Biochemist: The target is a betaproteobacterial bifunctional (p)ppGpp synthetase/guanosine-3',5'-bis(diphosphate) 3'-pyrophosphohydrolase, possibly just one domain of it: MRERQSERLITADWGRPRDEVFPVDVVVESMDRQGLLRDISEVFSREKINVTAVNTLSKNLQARMAFTLEVHGLDELKRTLALVRDVPGVLSASRR

The starting nanobody, numbered sequentially along its chain, is: EVQLVESGGGLVQAGGSLRLSCVASGISLSKYFTAWYRQPPGNERDWVATILADATDYADSVKGRFTVSRDNAKNTLYLQMNSLEPEDTATYYCWDQRKEIWGQGTLVTVSS

Backbone model:
Amino acid sequence: MRERQSERLITADWGRPRDEVFPVDVVVESMDRQGLLRDISEVFSREKINVTAVNTLSKNLQARMAFTLEVHGLDELKRTLALVRDVPGVLSASRR
Amino acid sequence: EVQLVESGGGLVQAGGSLRLSCVASGISLSKYFTAWYRQPPGNERDWVATILADATDYADSVKGRFTVSRDNAKNTLYLQMNSLEPEDTATYYCWDQRKEIWGQGTLVTVSS
Repeated sequence: MRERQSERLITADWGRPRDEVFPVDVVVESMDRQGLLRDISEVFSREKINVTAVNTLSKNLQARMAFTLEVHGLDELKRTLALVRDVPGVLSASRR
Repeated sequence: EVQLVESGGGLVQAGGSLRLSCVASGISLSKYFTAWYRQPPGNERDWVATILADATDYADSVKGRFTVSRDNAKNTLYLQMNSLEPEDTATYYCWDQRKEIWGQGTLVTVSS
């Protein structure tokens, strides 16, 4: 609980590059409509999330797509998923 | 730095075909979101097609006639345009939304 005097905070991230990312799979469920992929992709682009893979899992009455995202941490992932859920026609978006 | 250079535009008669190219440098297209847009004379820029990784999506007005694809070895995005109509006349732009950059555009004119 106590704050310690610490200059080593600078050294705390010395072994971790600030641009380090790791892959996370997410699944997006939505109505099947034209421009759906574009609208979801705009969220990723605005949030500066790289997408390395996209797989269509089903296309019947609903589109189900799996995306492999490169994220810096859980906060970025949570924010990104919340924005994807706001895309018109998206029913759900979650980590796989 | 990232550059996108479109080419392949020209004059073509209605019903014809044309293939546009977009060569990227400074960014790999194989894993990133890219798109084709077009701007008809005197109008706003309209979305045409998107490719993200291996997935594609098209505007209703071009679906079935246009095909977006990518050649990873050449770092080049393509737009194959078949059954062209005069309404397809526009300057076509390659766009990378991740880097928010546009190419210079290539003009397609479809005559009757």

Structural biologist: Every structure and outcome here reflects how a computational model sees the interface, and none is a laboratory measurement.

Biochemist: The first round is Leu52→Tyr in the binder's CDR2, where leucine rests against the target's Val51 and Val54. What happens?

Structural biologist: It ranks far lower than the starting design, which remains the baseline. No reliable binding arrangement emerges. A large ring with a polar tip probably fits this hydrophobic patch poorly.

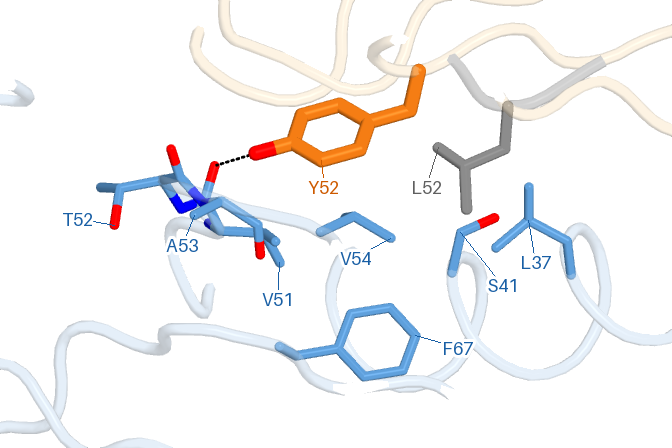
Leu52→Tyr near the target's Val51, Val54 and Phe67, with the old side chain gray, the new one orange and target residues blue. The close-ups each come from a single predicted structure, whose polar contacts are dashed; some don't hold up in repeat predictions, and the text doesn't count them.

Biochemist: In CDR3, Gln97 lies against Glu42 and Ser45 of the target's helix. What about Gln97→Val?

Structural biologist: That outperforms the baseline in silico and is carried forward. Valine touches only Ser45, so added contact isn't the explanation. A compact side chain may simply settle against the helix more easily than flexible glutamine.

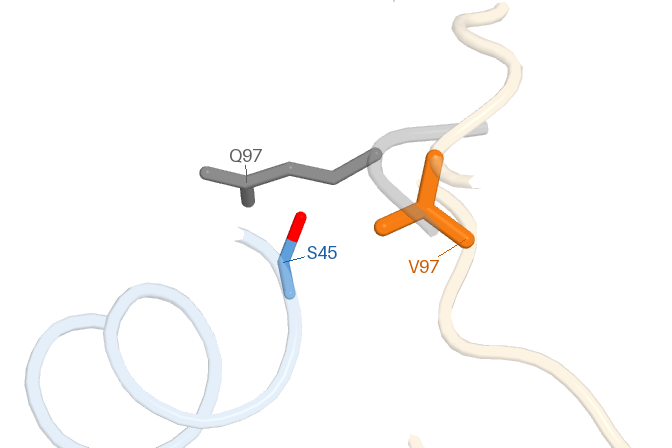
Gln97→Val beside the target's Ser45, with the old binder laid onto the new pose.

Biochemist: The binder's Leu52 now meets the target's Phe67 as well as Val51 and Val54. How does Leu52→Phe fare?

Structural biologist: It ranks lower, so leucine stays. The ring keeps both valines and reaches the target's Ser41 and Phe44, but loses Phe67, and the binder's Ala53 parts from the target's Ala53. Both aromatics seem too bulky here, with tyrosine's hydroxyl perhaps an extra burden.

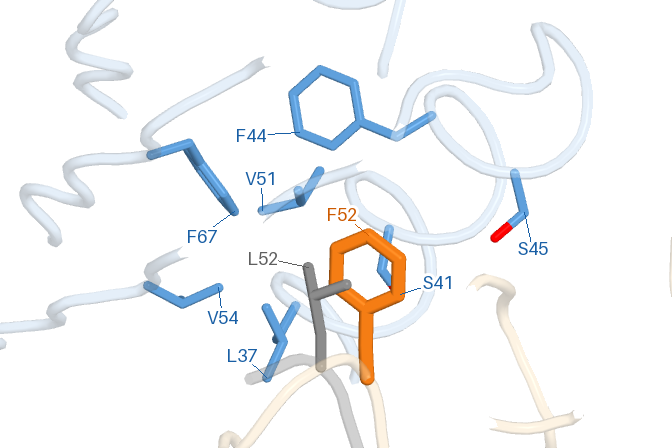
Leu52→Phe among the target's Ser41, Phe44, Val51, Val54 and Phe67.

Biochemist: Thr56 in CDR2 only grazes the target's Leu37. What does Thr56→Val do?

Structural biologist: The ranking is essentially unchanged, and the baseline keeps threonine. Valine has nearly the same shape and grazes Leu37 too, which suggests the hydroxyl contributes little.

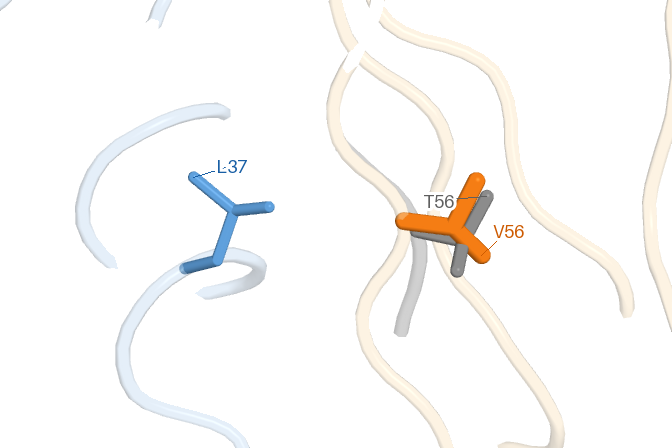
Thr56→Val near the target's Leu37.

Biochemist: Next door, the binder's Asp57 hydrogen-bonds to the backbone of the target's Gly35 and leans on Leu37. And Asp57→Leu?

Structural biologist: It underperforms badly in silico, with no dependable placement on the target, so aspartate stays. This is where the target's helix begins, and exposed backbone NH groups at such sites suit a carboxylate. Leucine cannot accept their hydrogen bonds, which is the likely problem.

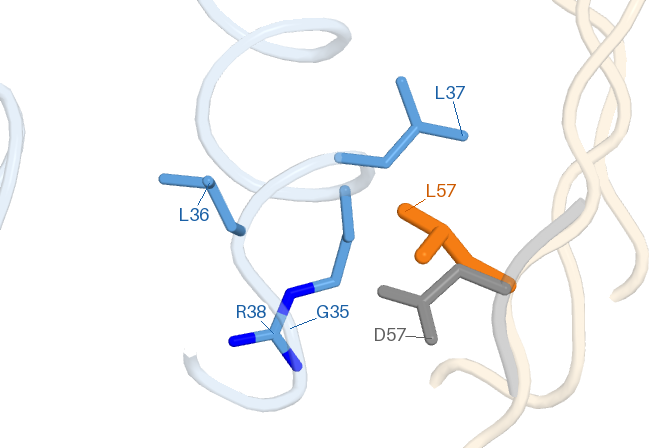
Asp57→Leu by the target's Gly35, Leu36, Leu37 and Arg38, with the variant laid onto the earlier design's pose.

Biochemist: In CDR1, Phe33 sits against the target's Ser41 and Ser45. What comes of Phe33→Ser?

Structural biologist: It ranks far higher and becomes the baseline. Ser33 touches and hydrogen-bonds to Ser41, while its backbone bonds to Ser45. The binder's Lys31 gains a backbone-to-backbone hydrogen bond with the target's Val51, and the binder's Tyr32 gains contact with Ser45 and a hydrogen bond to Asn50. I infer that removing the ring lets the whole loop settle into place.

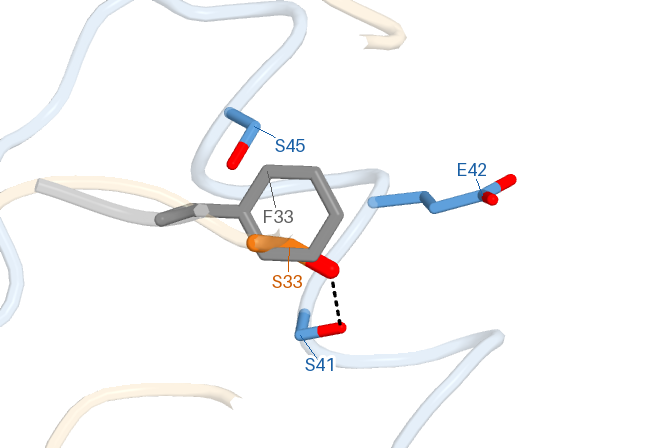
Phe33→Ser facing the target's Ser41, Glu42 and Ser45.

Biochemist: Tyr58 in CDR2 just brushes the target's Gln34. How about Tyr58→Asn?

Structural biologist: It ranks about level, and tyrosine is retained. Asparagine is equally marginal at Gln34, so the ring seems to do little at the interface.

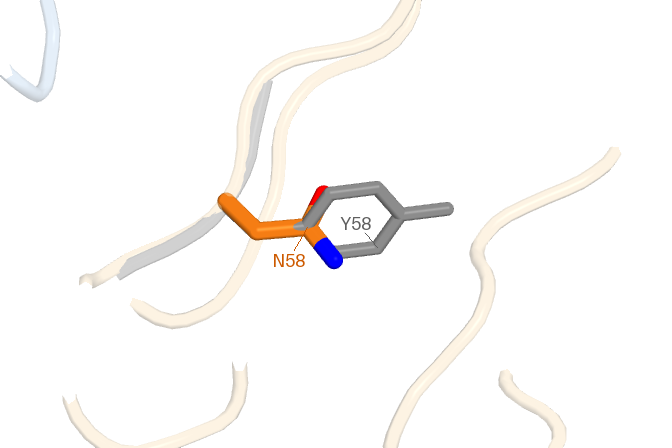
Tyr58→Asn, with no target residue close enough to be drawn.

Biochemist: The binder's Ser33 bonds to the target's Ser41 and, through its backbone, to Ser45. What is the result of Ser33→Gln?

Structural biologist: This underperforms in silico and is dropped. Glutamine keeps those bonds, adds one to the backbone of the target's Arg38 and touches Glu42. However, the binder's Lys31 loses its bond to Val51, and Tyr32 lets go of Asn50. The longer side chain apparently gains local contacts at the expense of the loop's fit.

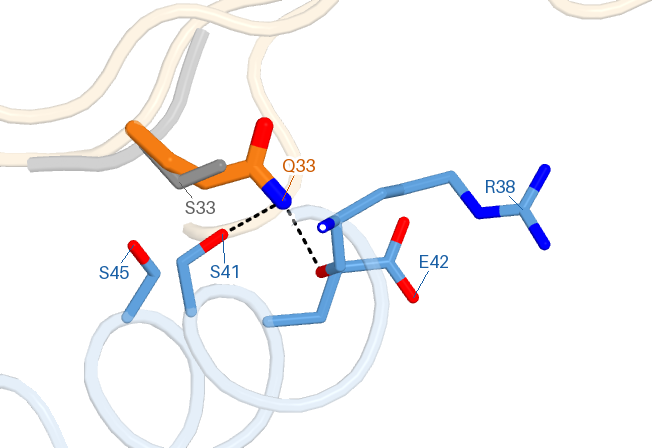
Ser33→Gln alongside the target's Arg38, Ser41, Glu42 and Ser45.

Biochemist: Back to the binder's Thr56, at the fringe of the target's Leu37. Where does Thr56→Phe land?

Structural biologist: Lower than the baseline, which stands. The ring still only skims Leu37, while the binder's Tyr32 loses its contacts with the target's Ser45 and Lys48 and its bond to Asn50. A change in CDR2 shape may be shifting the whole binder.

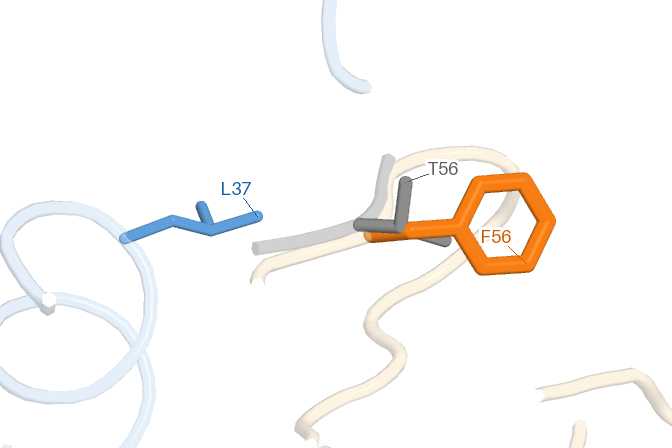
Thr56→Phe near the target's Leu37.

Biochemist: In this baseline, the binder's Asp57 bonds to the backbone of the target's Gly35, Leu36 and Leu37. What does Asp57→Tyr give?

Structural biologist: A far lower ranking and no trustworthy pose, so it is discarded. Tyrosine, like leucine, presumably cannot stand in for a small charged group nestled against the start of the helix.

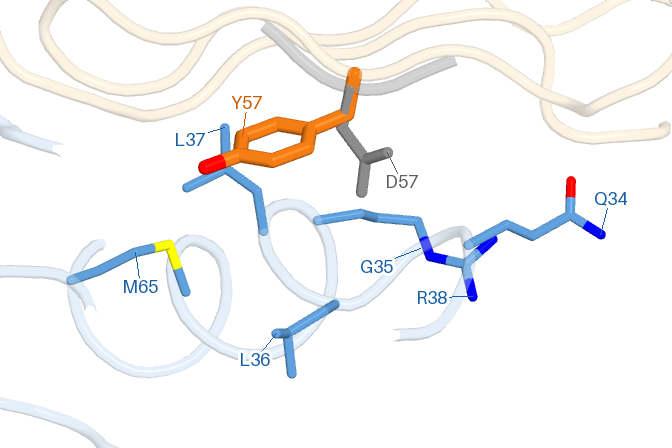
Asp57→Tyr by the target's Gln34 through Arg38 and Met65, with the variant laid onto the earlier design's pose.

Biochemist: And Thr56→Asn, replacing the binder threonine that lightly touches the target's Leu37?

Structural biologist: It underperforms by a wide margin in silico, so threonine stays. Asparagine makes no lasting target contact. The binder's Asp57 loses its contact with Gly35 and its bond to the Leu36 backbone, and Tyr32 stops resting on Asn50. Threonine and valine both branch at the beta carbon, which may hold the strand in a shape that aims Asp57.

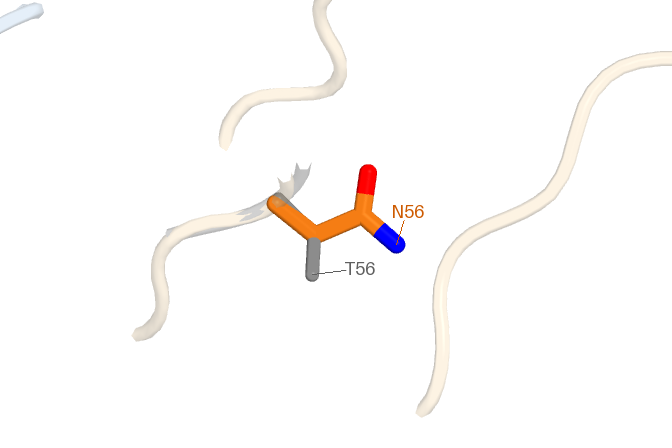
Thr56→Asn, with the old binder laid onto the new pose and no target residue close enough to be drawn.

Biochemist: Tyr32 in CDR1 lies across the target's Ser45, Lys48 and Asn50, and hydrogen-bonds to Asn50. What follows from Tyr32→Glu?

Structural biologist: The design ranks much lower and is set aside. Glutamate finds no stable partner, despite the target's nearby lysine. The binder's Lys31 loses Asn50 and Val51, and Ser33 no longer rests against Ser41. The binder's Arg98 gains bonds to Asn50 and the Ile49 backbone, but they don't compensate. The broad ring probably seats CDR1.

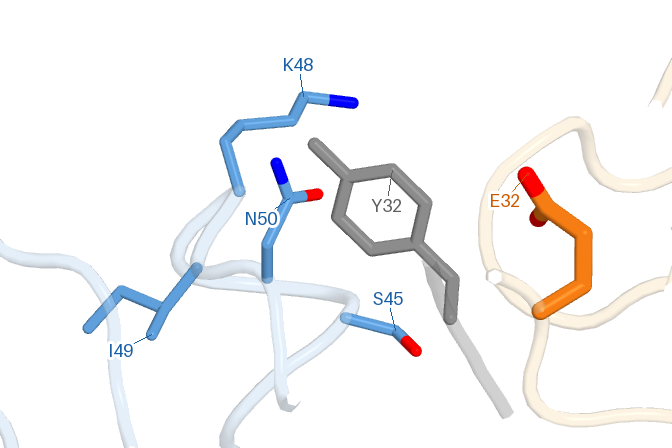
Tyr32→Glu near the target's Ser45, Lys48, Ile49 and Asn50.

Biochemist: What about Ser33→Tyr, at the binder serine that bonds to the target's Ser41 and Ser45?

Structural biologist: It ranks far lower, and serine remains. Tyrosine spreads over the target's Arg38, Ser41, Glu42 and Ser45 and keeps the backbone bond to Ser45, but the Ser41 bond disappears. The binder's Lys31 and Tyr32 again lose Val51 and Asn50, respectively. Phenylalanine, glutamine and tyrosine all look too large for this spot.

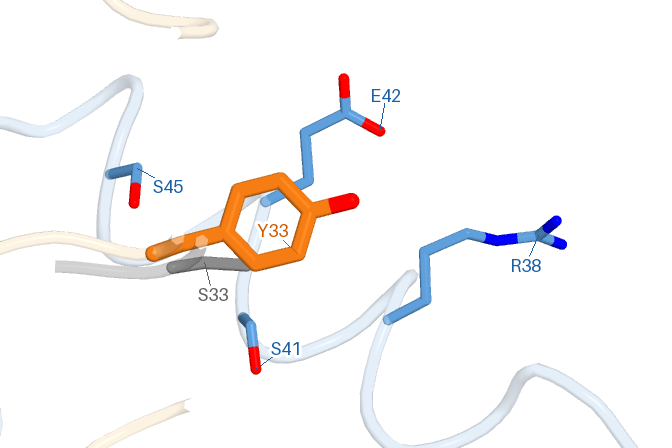
Ser33→Tyr against the target's Arg38, Ser41, Glu42 and Ser45.

Biochemist: Trp95 in CDR3 makes only glancing contact with the target's Glu42. How does Trp95→Gln compare?

Structural biologist: It underperforms in silico, so tryptophan is kept. Glutamine has no consistent target contact. The binder's Tyr32 and the Ser33 backbone lose Ser45, and Val97 loses Arg46. The tryptophan may support the neighboring loops from within the binder.

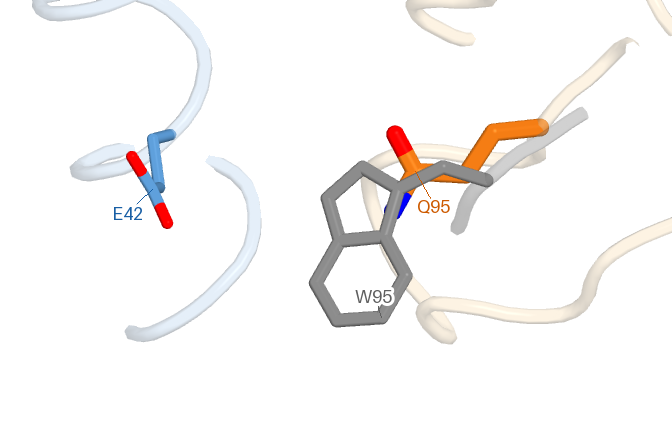
Trp95→Gln near the target's Glu42.

Biochemist: The binder's Tyr58 is still at the edge of the target's Gln34. What happens with Tyr58→Arg?

Structural biologist: The ranking hardly moves, and the baseline is unchanged. Arginine also just brushes Gln34. With aromatic, neutral polar and positive side chains faring alike, this position looks permissive.

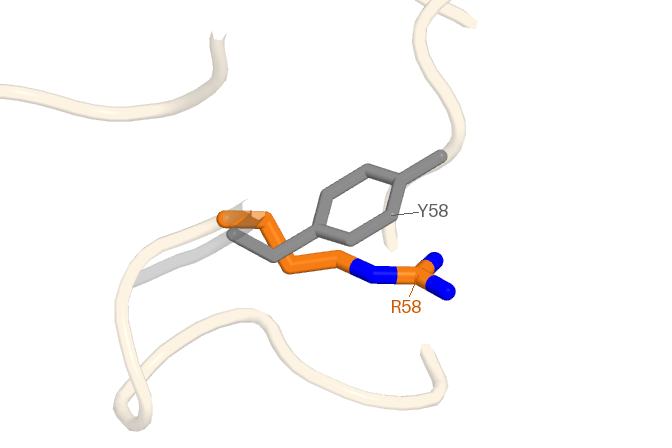
Tyr58→Arg, with no target residue near enough to be drawn.

Biochemist: How does Thr56→Tyr do, given the binder threonine's faint contact with the target's Leu37?

Structural biologist: It ranks lower and isn't adopted. Tyrosine gets no better hold on Leu37. The binder's Ser33 gains a bond to Ser45, but Lys31 loses Val51 and Tyr32 loses Asn50. That fits the idea that position 56 needs beta branching, as only valine matches threonine.

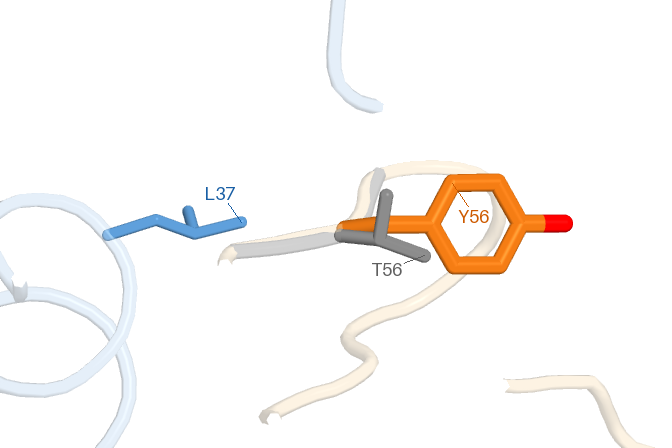
Thr56→Tyr near the target's Leu37.

Biochemist: Thr50 in CDR2 presses against the target's Arg38. What about Thr50→Tyr?

Structural biologist: It underperforms heavily in silico, and threonine stays. No convincing complex is predicted. Aromatic rings can stack with arginine, but there is probably too little room here.

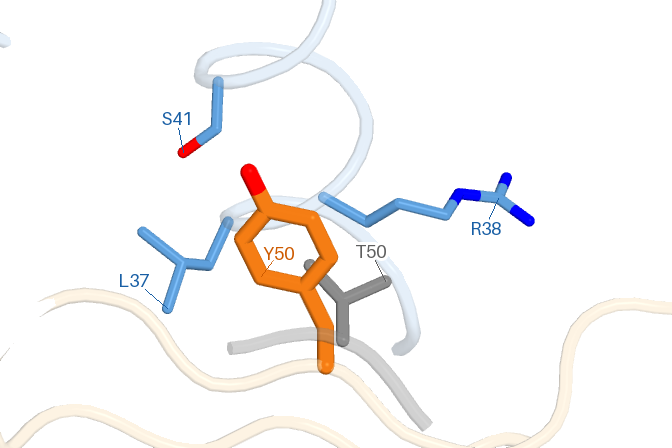
Thr50→Tyr beside the target's Leu37, Arg38 and Ser41.

Biochemist: Lys31 in CDR1 touches the target's Asn50 and bonds backbone to backbone with Val51. What does Lys31→Gly do?

Structural biologist: It outperforms the baseline in silico and is carried forward. Glycine keeps the Val51 bond but gives up the Asn50 contact. The binder's Ala55 gains contact with the target's Leu37, while Tyr32 loses its hydrogen bond to Asn50. These mixed changes don't clearly explain the gain, though glycine's flexibility may ease the backbone pairing.

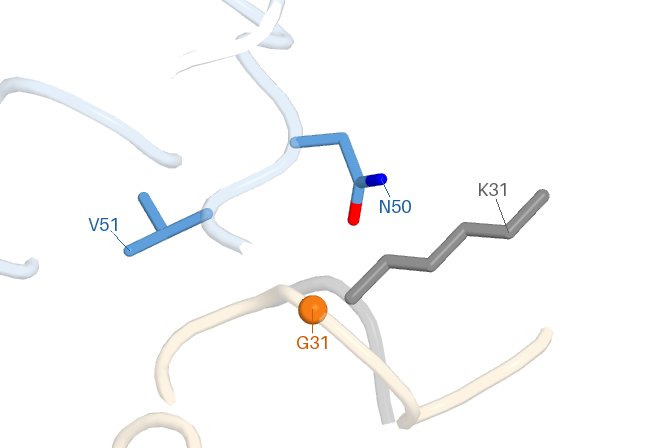
Lys31→Gly next to the target's Asn50 and Val51.

Biochemist: Which design comes out best overall?

Structural biologist: The one carrying Lys31→Gly/Phe33→Ser/Gln97→Val, which ranks far higher than the start and has a confidently predicted interface: EVQLVESGGGLVQAGGSLRLSCVASGISLSGYSTAWYRQPPGNERDWVATILADATDYADSVKGRFTVSRDNAKNTLYLQMNSLEPEDTATYYCWDVRKEIWGQGTLVTVSS

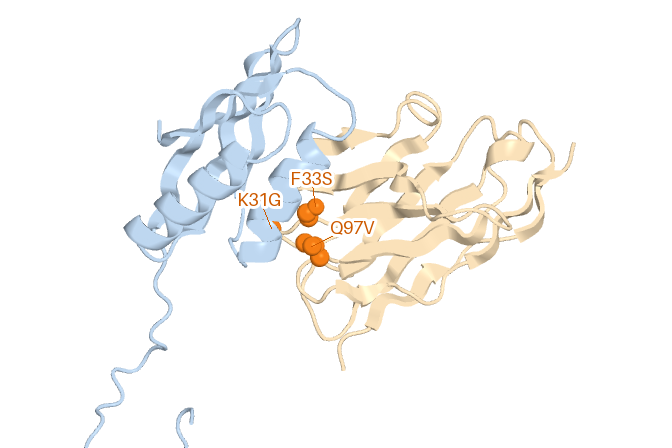
The whole final complex, with the target pale blue, the binder pale orange and the side chains that differ from the start as orange spheres.

Biochemist: So what does this target want from a binder?

Structural biologist: The predictions favor a close-fitting CDR1. That means glycine at 31, pairing with the backbone of the target's Val51, tyrosine at 32 covering Ser45 and Lys48 through Asn50, and a small serine at 33 bonding to Ser41.

In CDR2 they favor aspartate at 57 for the target's backbone from Gly35 to Arg38, leucine at 52 for Val51, Val54 and Phe67, and compact threonine at 50 against Arg38, which the framework's Trp47 also touches. In CDR3, valine at 97 suits the target's helix around Ser45. Tryptophan at 95 and a beta-branched residue at 56 appear to give indirect support, while 58 tolerates variety.

The predictions disfavor aromatics at binder positions 33, 50, 52 and 56, glutamine at 33, asparagine at 56, and giving up Tyr32, Asp57 or Trp95. Extra contacts from a larger side chain are not expected to help when they unseat its neighbors.